Researcher: The target is a ChrR-like cupin domain-containing protein from Tremellales.

Target sequence: MPKPELEFKHLTDFAWDRKEGFAQQILAYDEETGDTTKVVSRDPGHEQHGPPQVHTDFWEEVYILSGSIYDKGLKQWFRAGSYCCRPPGMIHGPYISCPNEGVKMFVNVRYVRKSDAPDNS

Starting nanobody, numbered sequentially like the target: QVQLQESGGGLVQAGGSLRLSCAASGYIFSRSQMGWYRQAPGKEREFVAAIDRRGTTFYADSVKGRFTISRDNAKNTVYLQMNSLKPEDTAVYYCAAQDTPDDDYDYWGQGTQVTVSS

Predicted complex (target, then binder):
Amino acid sequence: MPKPELEFKHLTDFAWDRKEGFAQQILAYDEETGDTTKVVSRDPGHEQHGPPQVHTDFWEEVYILSGSIYDKGLKQWFRAGSYCCRPPGMIHGPYISCPNEGVKMFVNVRYVRKSDAPDNS
Amino acid sequence: QVQLQESGGGLVQAGGSLRLSCAASGYIFSRSQMGWYRQAPGKEREFVAAIDRRGTTFYADSVKGRFTISRDNAKNTVYLQMNSLKPEDTAVYYCAAQDTPDDDYDYWGQGTQVTVSS
């Protein structure tokens, strides 16, 4: 099913998917492609201790709605109003969320279609 | 809860092959992106390979053409076939899982040692 038609709906009316230190709210989901629009929240002071991450087969756009996040790889804070676009294969992070506010981000994920990618080896 | 257990590491001569396995227990393996990372002594953990829920693969340049990642969703297992091994491939290899399309891996295994002798 493609992303459904949806009129304005306040964020508080979307379900939470909660994990330790992290939560998300799926705003729209395409069941056929996996394309996702969501809001992601990380608790104040949440720290990723692992290595930098990579996404294999989707584009990711992130807009910081509130709070801030420290990128350990770039050694820089990014505050509300910041935007990034991550193509597939972009190595990024790991991150520390603001110790006082955490971070809340609008996230759009778009999968690269297999029919759009040539099979080259 | 998702738990990841690597196996298949060991000592092998240069030019040889090994196959690593990562068995996942707990929830929704078939919806997860799976990956392999490695860490040599004194170095940072680095990306090796990843496979998404649809079977699409991505490789680090240093292993392209030599390593193949695959998954068997019926067995909740991801594999790393390592061919034409070099001493530079010596590392602890870690399996990782991301259970949603977010910006980090949620789960990591304990690691398995691969040692490639010249």

Modeller: All structures and binding outcomes here are computed predictions, not assay measurements.

Researcher: What does Asp103His in the binder's CDR3 do?

Modeller: Asp103 has no assignable contacts, since the starting design cannot be placed reliably. The edit is predicted to improve binding and gives us the current lead. His103 rests against target Lys19 and Phe22, suggesting that a ring offers useful packing surface.

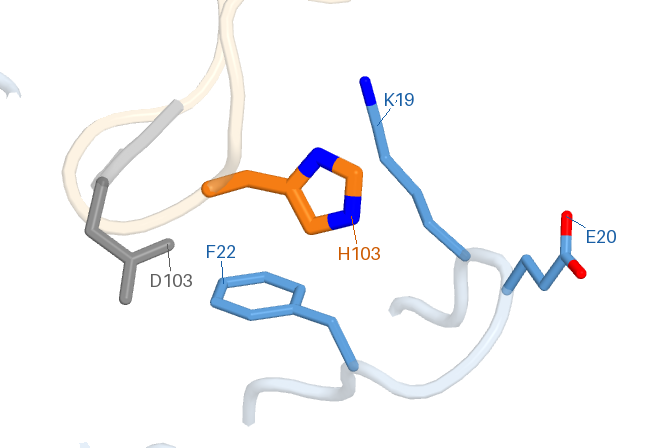
Asp103His, with the old side chain gray, the new one orange, and target Lys19, Glu20 and Phe22 blue. Each close-up shows one of several predicted models, with close polar atoms joined by dashes; the text follows the consensus of the predictions, so the two can differ.

Researcher: And Asp104Ile next door?

Modeller: Asp104 lies against target Gln48. The predicted effect is negative, so aspartate stays. The binder loses its defined placement, perhaps because this spot needs a polar group.

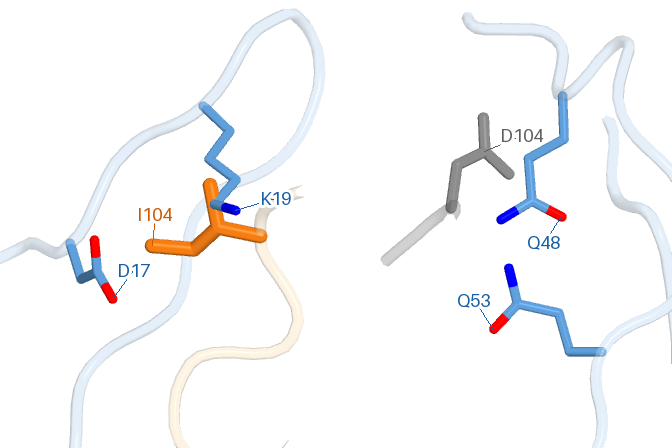
Asp104Ile with target Lys19, Gln48 and Gln53.

Researcher: What about Asp52Gly in CDR2, with Gln98Met and Pro101Leu in CDR3?

Modeller: Asp52 presses against the like-charged target Asp57, Gln98 hydrogen-bonds to target Gln53, and Pro101 touches target Phe58. The modelled interface improves, and all three carry forward. The binder shifts: the backbones of Gly52 and Leu101 bond to target Thr56 and Lys38 respectively, and Met98 meets target His55. Relieving charge repulsion may contribute, but no edit can be credited alone.

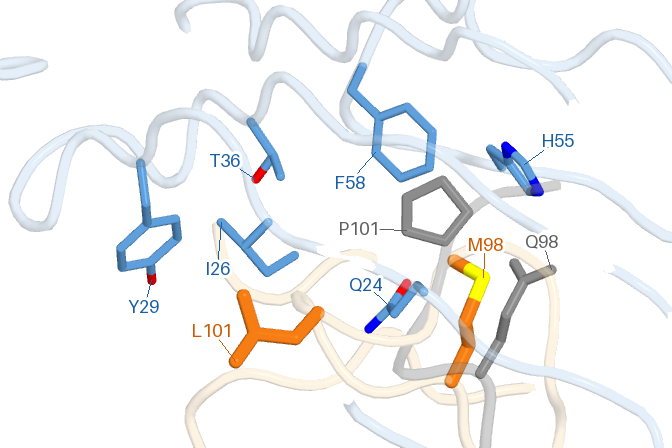
Pro101Leu and Gln98Met with target Tyr29, His55 and Phe58.

Researcher: How do Arg53Gln in CDR2 and Tyr107Arg in CDR3 fare?

Modeller: Arg53 bonds through its backbone to target Asp57, while Tyr107 has no lasting contact. Predicted binding is about unchanged, so the current lead stands. Gln53 keeps the backbone bond and Arg107 finds no partner, which may explain the tolerance.

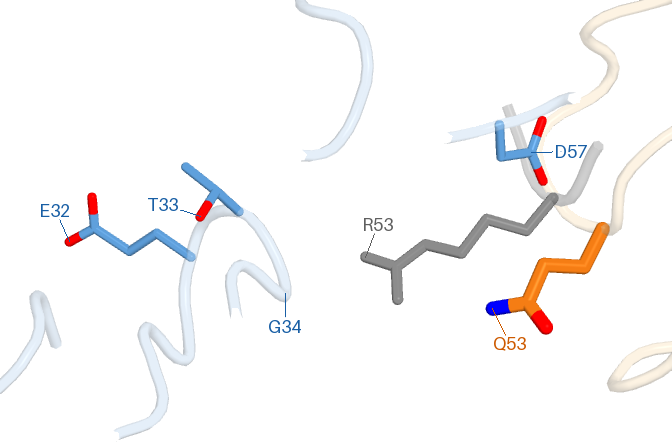
Arg53Gln with target Thr33 and Asp57.

Researcher: What happens with Gln33Glu in CDR1?

Modeller: Gln33 sits against target His55 and Thr56, hydrogen-bonding to that threonine's side chain and the backbones of target Val54 and Thr56. The edit is expected to hurt and is dropped. Glu33 loses the Val54 bond, probably because a carboxylate cannot donate hydrogen bonds as an amide does.

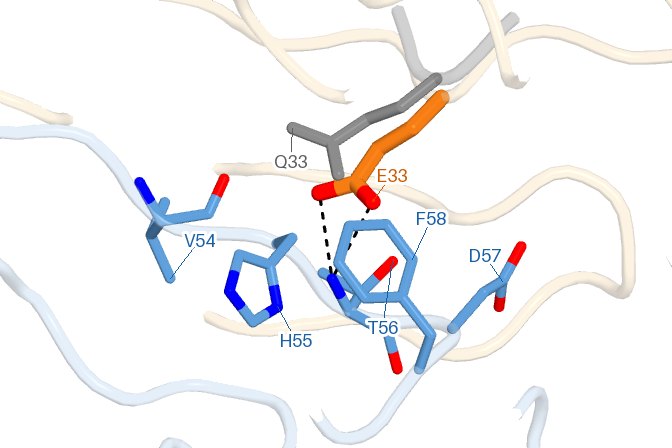
Gln33Glu with target Val54, His55 and Thr56.

Researcher: And Asp102Glu in CDR3?

Modeller: Asp102 forms a salt bridge with target Lys19. The predicted effect is neutral, and aspartate stays. Glu102 keeps the bridge and leans on the lysine, so the extra length apparently matters little in this design.

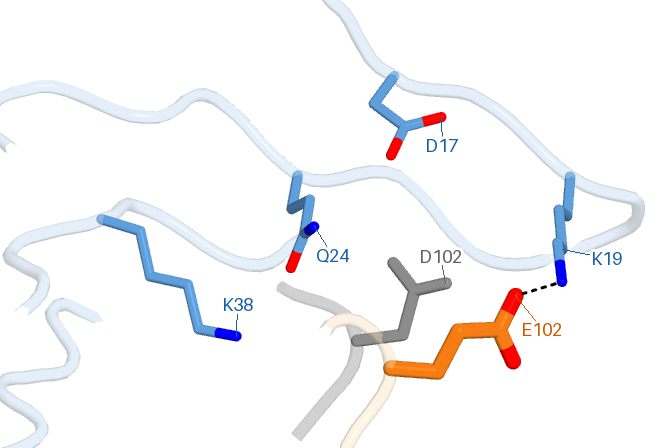
Asp102Glu with target Asp17, Lys19 and Gln24.

Researcher: What does Phe58Tyr in CDR2 do?

Modeller: Binder Phe58 lies against target Thr56, Pro88, Gly89 and Asn120. The edit is expected to help and joins the current lead. Tyrosine keeps most of that packing and hydrogen-bonds to the Pro88 backbone, so its added hydroxyl is the likely benefit.

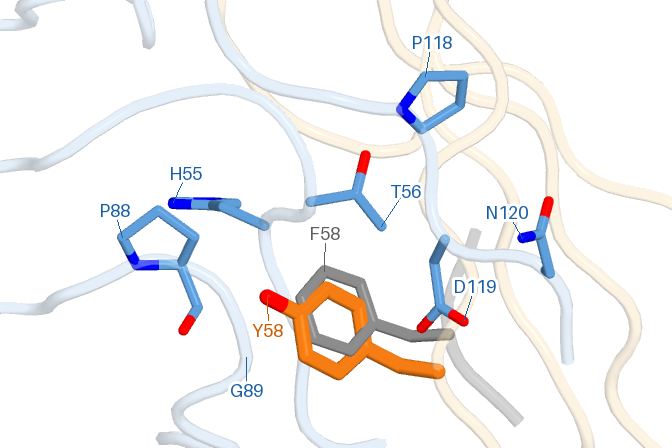
Phe58Tyr with target Thr56, Pro88 and Gly89.

Researcher: What about Gln33Met and Gly52Ser, plus Tyr59Phe in CDR2?

Modeller: Gln33 bonds to target Val54 and Thr56, Gly52's backbone bonds to the same threonine, and Tyr59 has no regular partner. The predicted effect is strongly negative, and none is kept. No reliable binding geometry remains. Methionine cannot replace the amide's bonds and serine may crowd the interface, but their effects are not separated here.

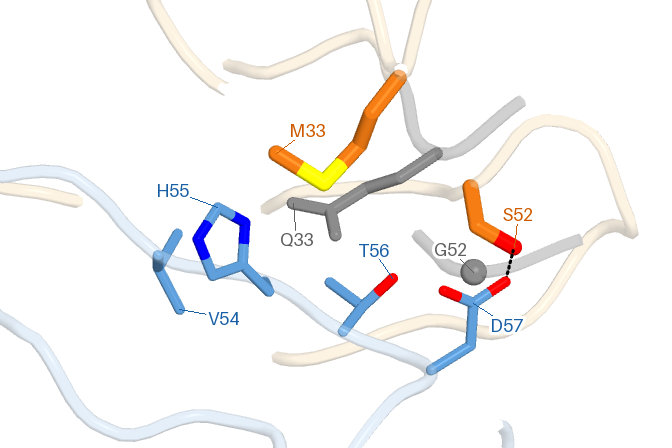
Gln33Met and Gly52Ser with target Val54, Thr56 and Asp57.

Researcher: And Arg31Phe in CDR1 with Asp106Glu in CDR3?

Modeller: Arg31 hydrogen-bonds to the backbone of target Glu31, while Asp106 makes no persistent contact. The modelled interface deteriorates, so both edits are discarded. Neither new residue engages the target consistently, and losing the arginine's bond is a plausible cause.

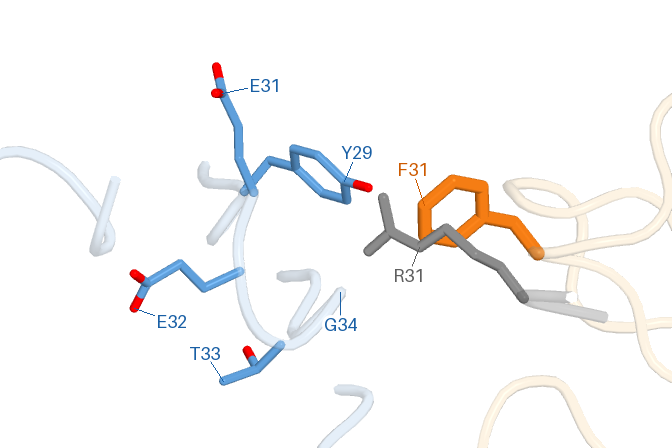
Arg31Phe with target Tyr29, Glu31 and Glu32.

Researcher: How does Asp102Glu behave now that the binder carries Tyr58?

Modeller: Here Asp102 bridges to target Lys19, bonds to target Gln24 and Lys38, and sits near the like-charged target Asp17. The edit is predicted to impair binding and is left out. Glu102 only grazes Lys19 and Gln24, suggesting that the longer acid fits this more connected arrangement poorly.

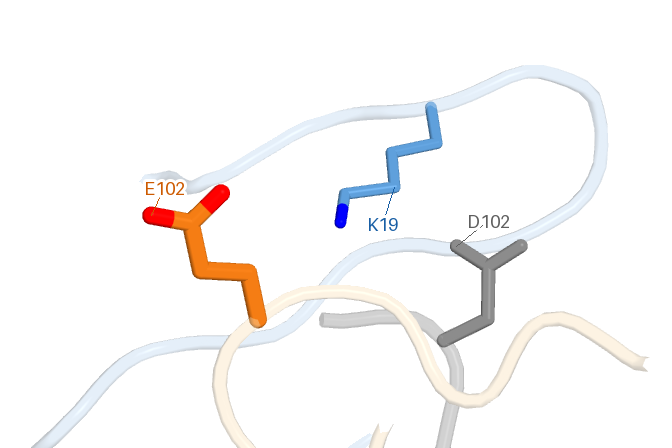
Asp102Glu with target Lys19.

Researcher: What about Ile51Arg, Arg54Gln and Gly55Arg, all in CDR2?

Modeller: Ile51 brushes target Thr56, Arg54 bonds to the backbone of target Val112 and lies along target Lys114, and Gly55 has no stable contact. The combination is expected to hurt badly, so the current lead holds. Gln54 keeps only the Val112 bond, Arg55 meets target Ser121, and Arg51 hardly engages. Neighbouring binder Arg53 loses target Thr33 and Tyr111, hinting at a disturbed loop without singling out an edit.

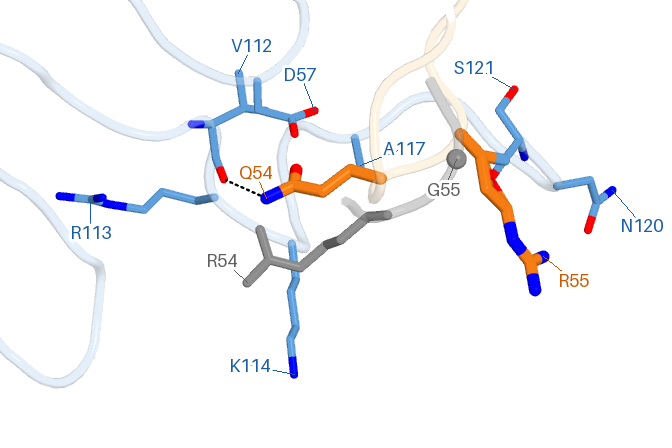
Arg54Gln and Gly55Arg with target Val112, Lys114 and Ser121.

Researcher: And Gly52Arg with Tyr59Ile?

Modeller: Gly52 has its backbone bond to target Thr56, and Tyr59 remains unengaged. The modelled interface deteriorates sharply, and neither edit survives. The binder shifts, Arg52 lands on target Tyr111, and binder Gln33 loses its bonds to the target backbone. Arginine is probably too bulky for glycine's place, though Ile59 could contribute indirectly.

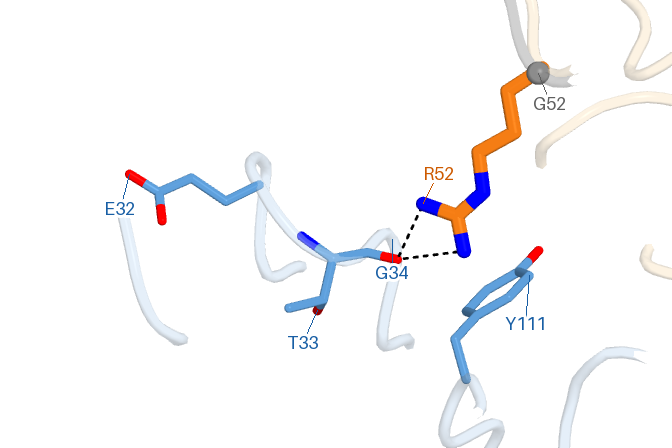
Gly52Arg with target Thr33 and Tyr111.

Researcher: How about Arg53Met and Thr56Ser in CDR2?

Modeller: Arg53 now bonds to the backbone of target Thr33 and rests on target Asp57 and Tyr111, while binder Thr56 skims target Thr56. The predicted effect is negative, so both are dropped. Ser56 settles against that threonine, but Met53 retains only its backbone bond to Asp57. The lost arginine contacts may matter, although glutamine is tolerated here in an earlier design.

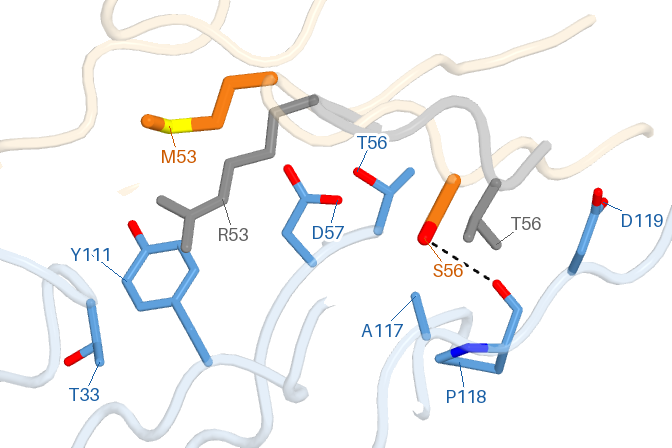
Arg53Met and Thr56Ser with target Thr33, Thr56, Asp57 and Tyr111.

Researcher: What does Gly52Ser do alone?

Modeller: Gly52 meets target Thr56 through its backbone bond. The edit is predicted to impair binding severely, and glycine stays. Ser52 keeps the bond and adds packing against target Thr56 and Asp57, so the contacts do not explain the result. The position may need glycine's small size or backbone freedom.

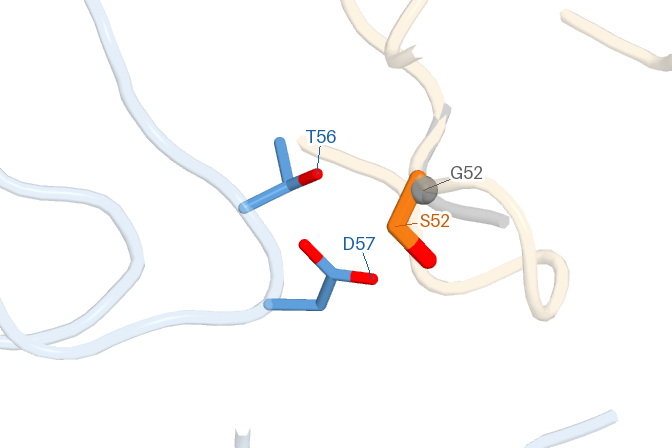
Gly52Ser with target Thr56 and Asp57.

Researcher: And Ala50Gln in CDR2 with His103Asn?

Modeller: Ala50 lightly contacts target Val54 and Thr56. His103 now nestles against target Thr36, Phe58 and Val109, bonding to target Lys38 and, through its backbone, target His55. The pair is expected to hurt greatly and is set aside. The binder can no longer be placed with confidence. Losing the ring, crowding at position 50, or both could be responsible.

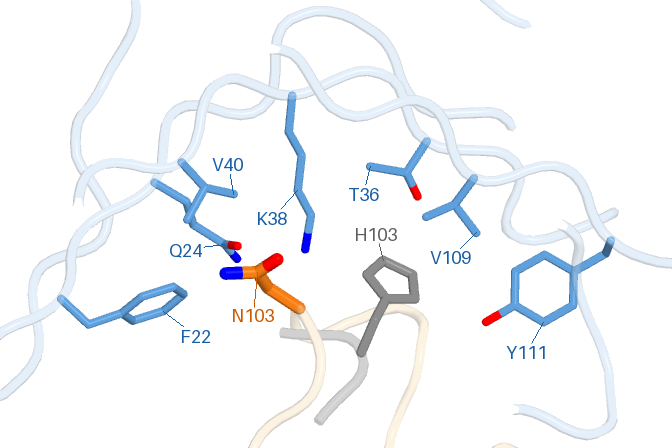
His103Asn with target Thr36, Lys38 and Val109.

Researcher: What about Thr100Ile and Asp102Arg in CDR3?

Modeller: Thr100 just reaches target Tyr111, and Asp102 still contacts target Lys19, Gln24 and Lys38, close to target Asp17. The predicted effect is positive, and both enter the current lead. Arg102 forms a salt bridge with Asp17, lies across target Lys19 and Phe22, and keeps the backbone bond to Lys38. Binder Asp104 gains a bridge to target Arg42, though binder Tyr58 loses its hydrogen bond. Turning repulsion into attraction plausibly helps, but Ile100, despite its faint contact, may share the credit.

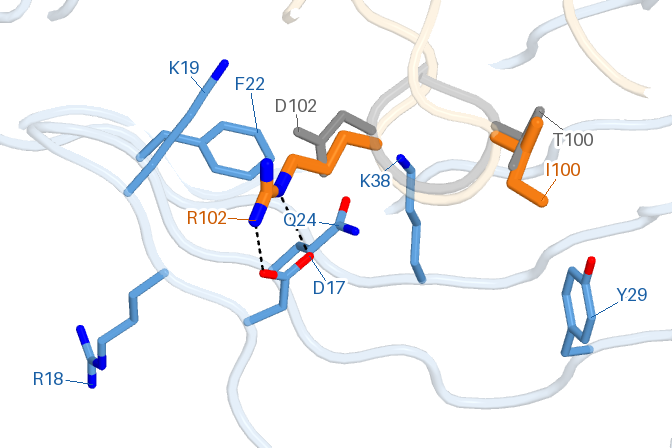
Asp102Arg and Thr100Ile with target Asp17, Lys19 and Phe22.

Researcher: Which design is best overall?

Modeller: The current lead, which is predicted to bind far better than the start. It carries Asp52Gly, Phe58Tyr, Gln98Met, Thr100Ile, Pro101Leu, Asp102Arg and Asp103His.

Final sequence: QVQLQESGGGLVQAGGSLRLSCAASGYIFSRSQMGWYRQAPGKEREFVAAIGRRGTTYYADSVKGRFTISRDNAKNTVYLQMNSLKPEDTAVYYCAAMDILRHDYDYWGQGTQVTVSS

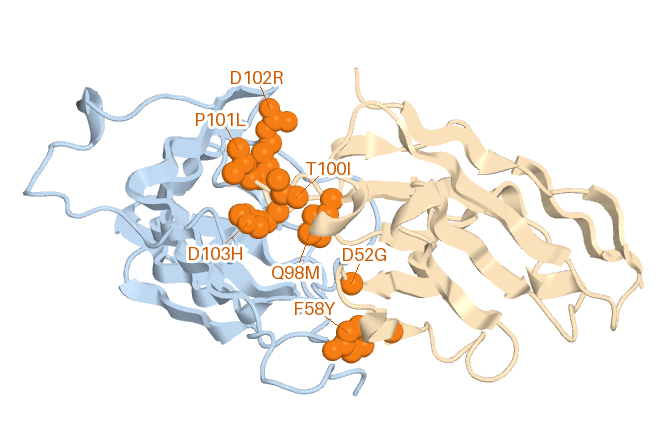
The final complex, with the target pale blue, the binder pale orange and the changed side chains as orange spheres.

Researcher: What does this target want from a binder?

Modeller: The predictions favor a close fit along target Val54 to Phe58, with a hydrogen-bonding amide at binder position 33, glycine at 52 and methionine at 98. Binder position 58 suits tyrosine, its ring against target Pro88 and Gly89.

In CDR3, they favor leucine at 101 against target Tyr29, arginine at 102 reaching target Asp17, histidine at 103 for both packing and hydrogen bonding, and aspartates at 104 and 106 facing target Arg42 and Lys19. Binder arginines 31, 53 and 54 bond to the target backbone, while framework Tyr37, Arg45 and Phe47 cover target Pro51 and Val54.

The predictions argue most clearly against replacing binder Gly52, and also against glutamate at 33 or 102 and isoleucine at 104. Removing His103 or the backbone-binding arginines looks risky too, although that evidence comes from combined edits.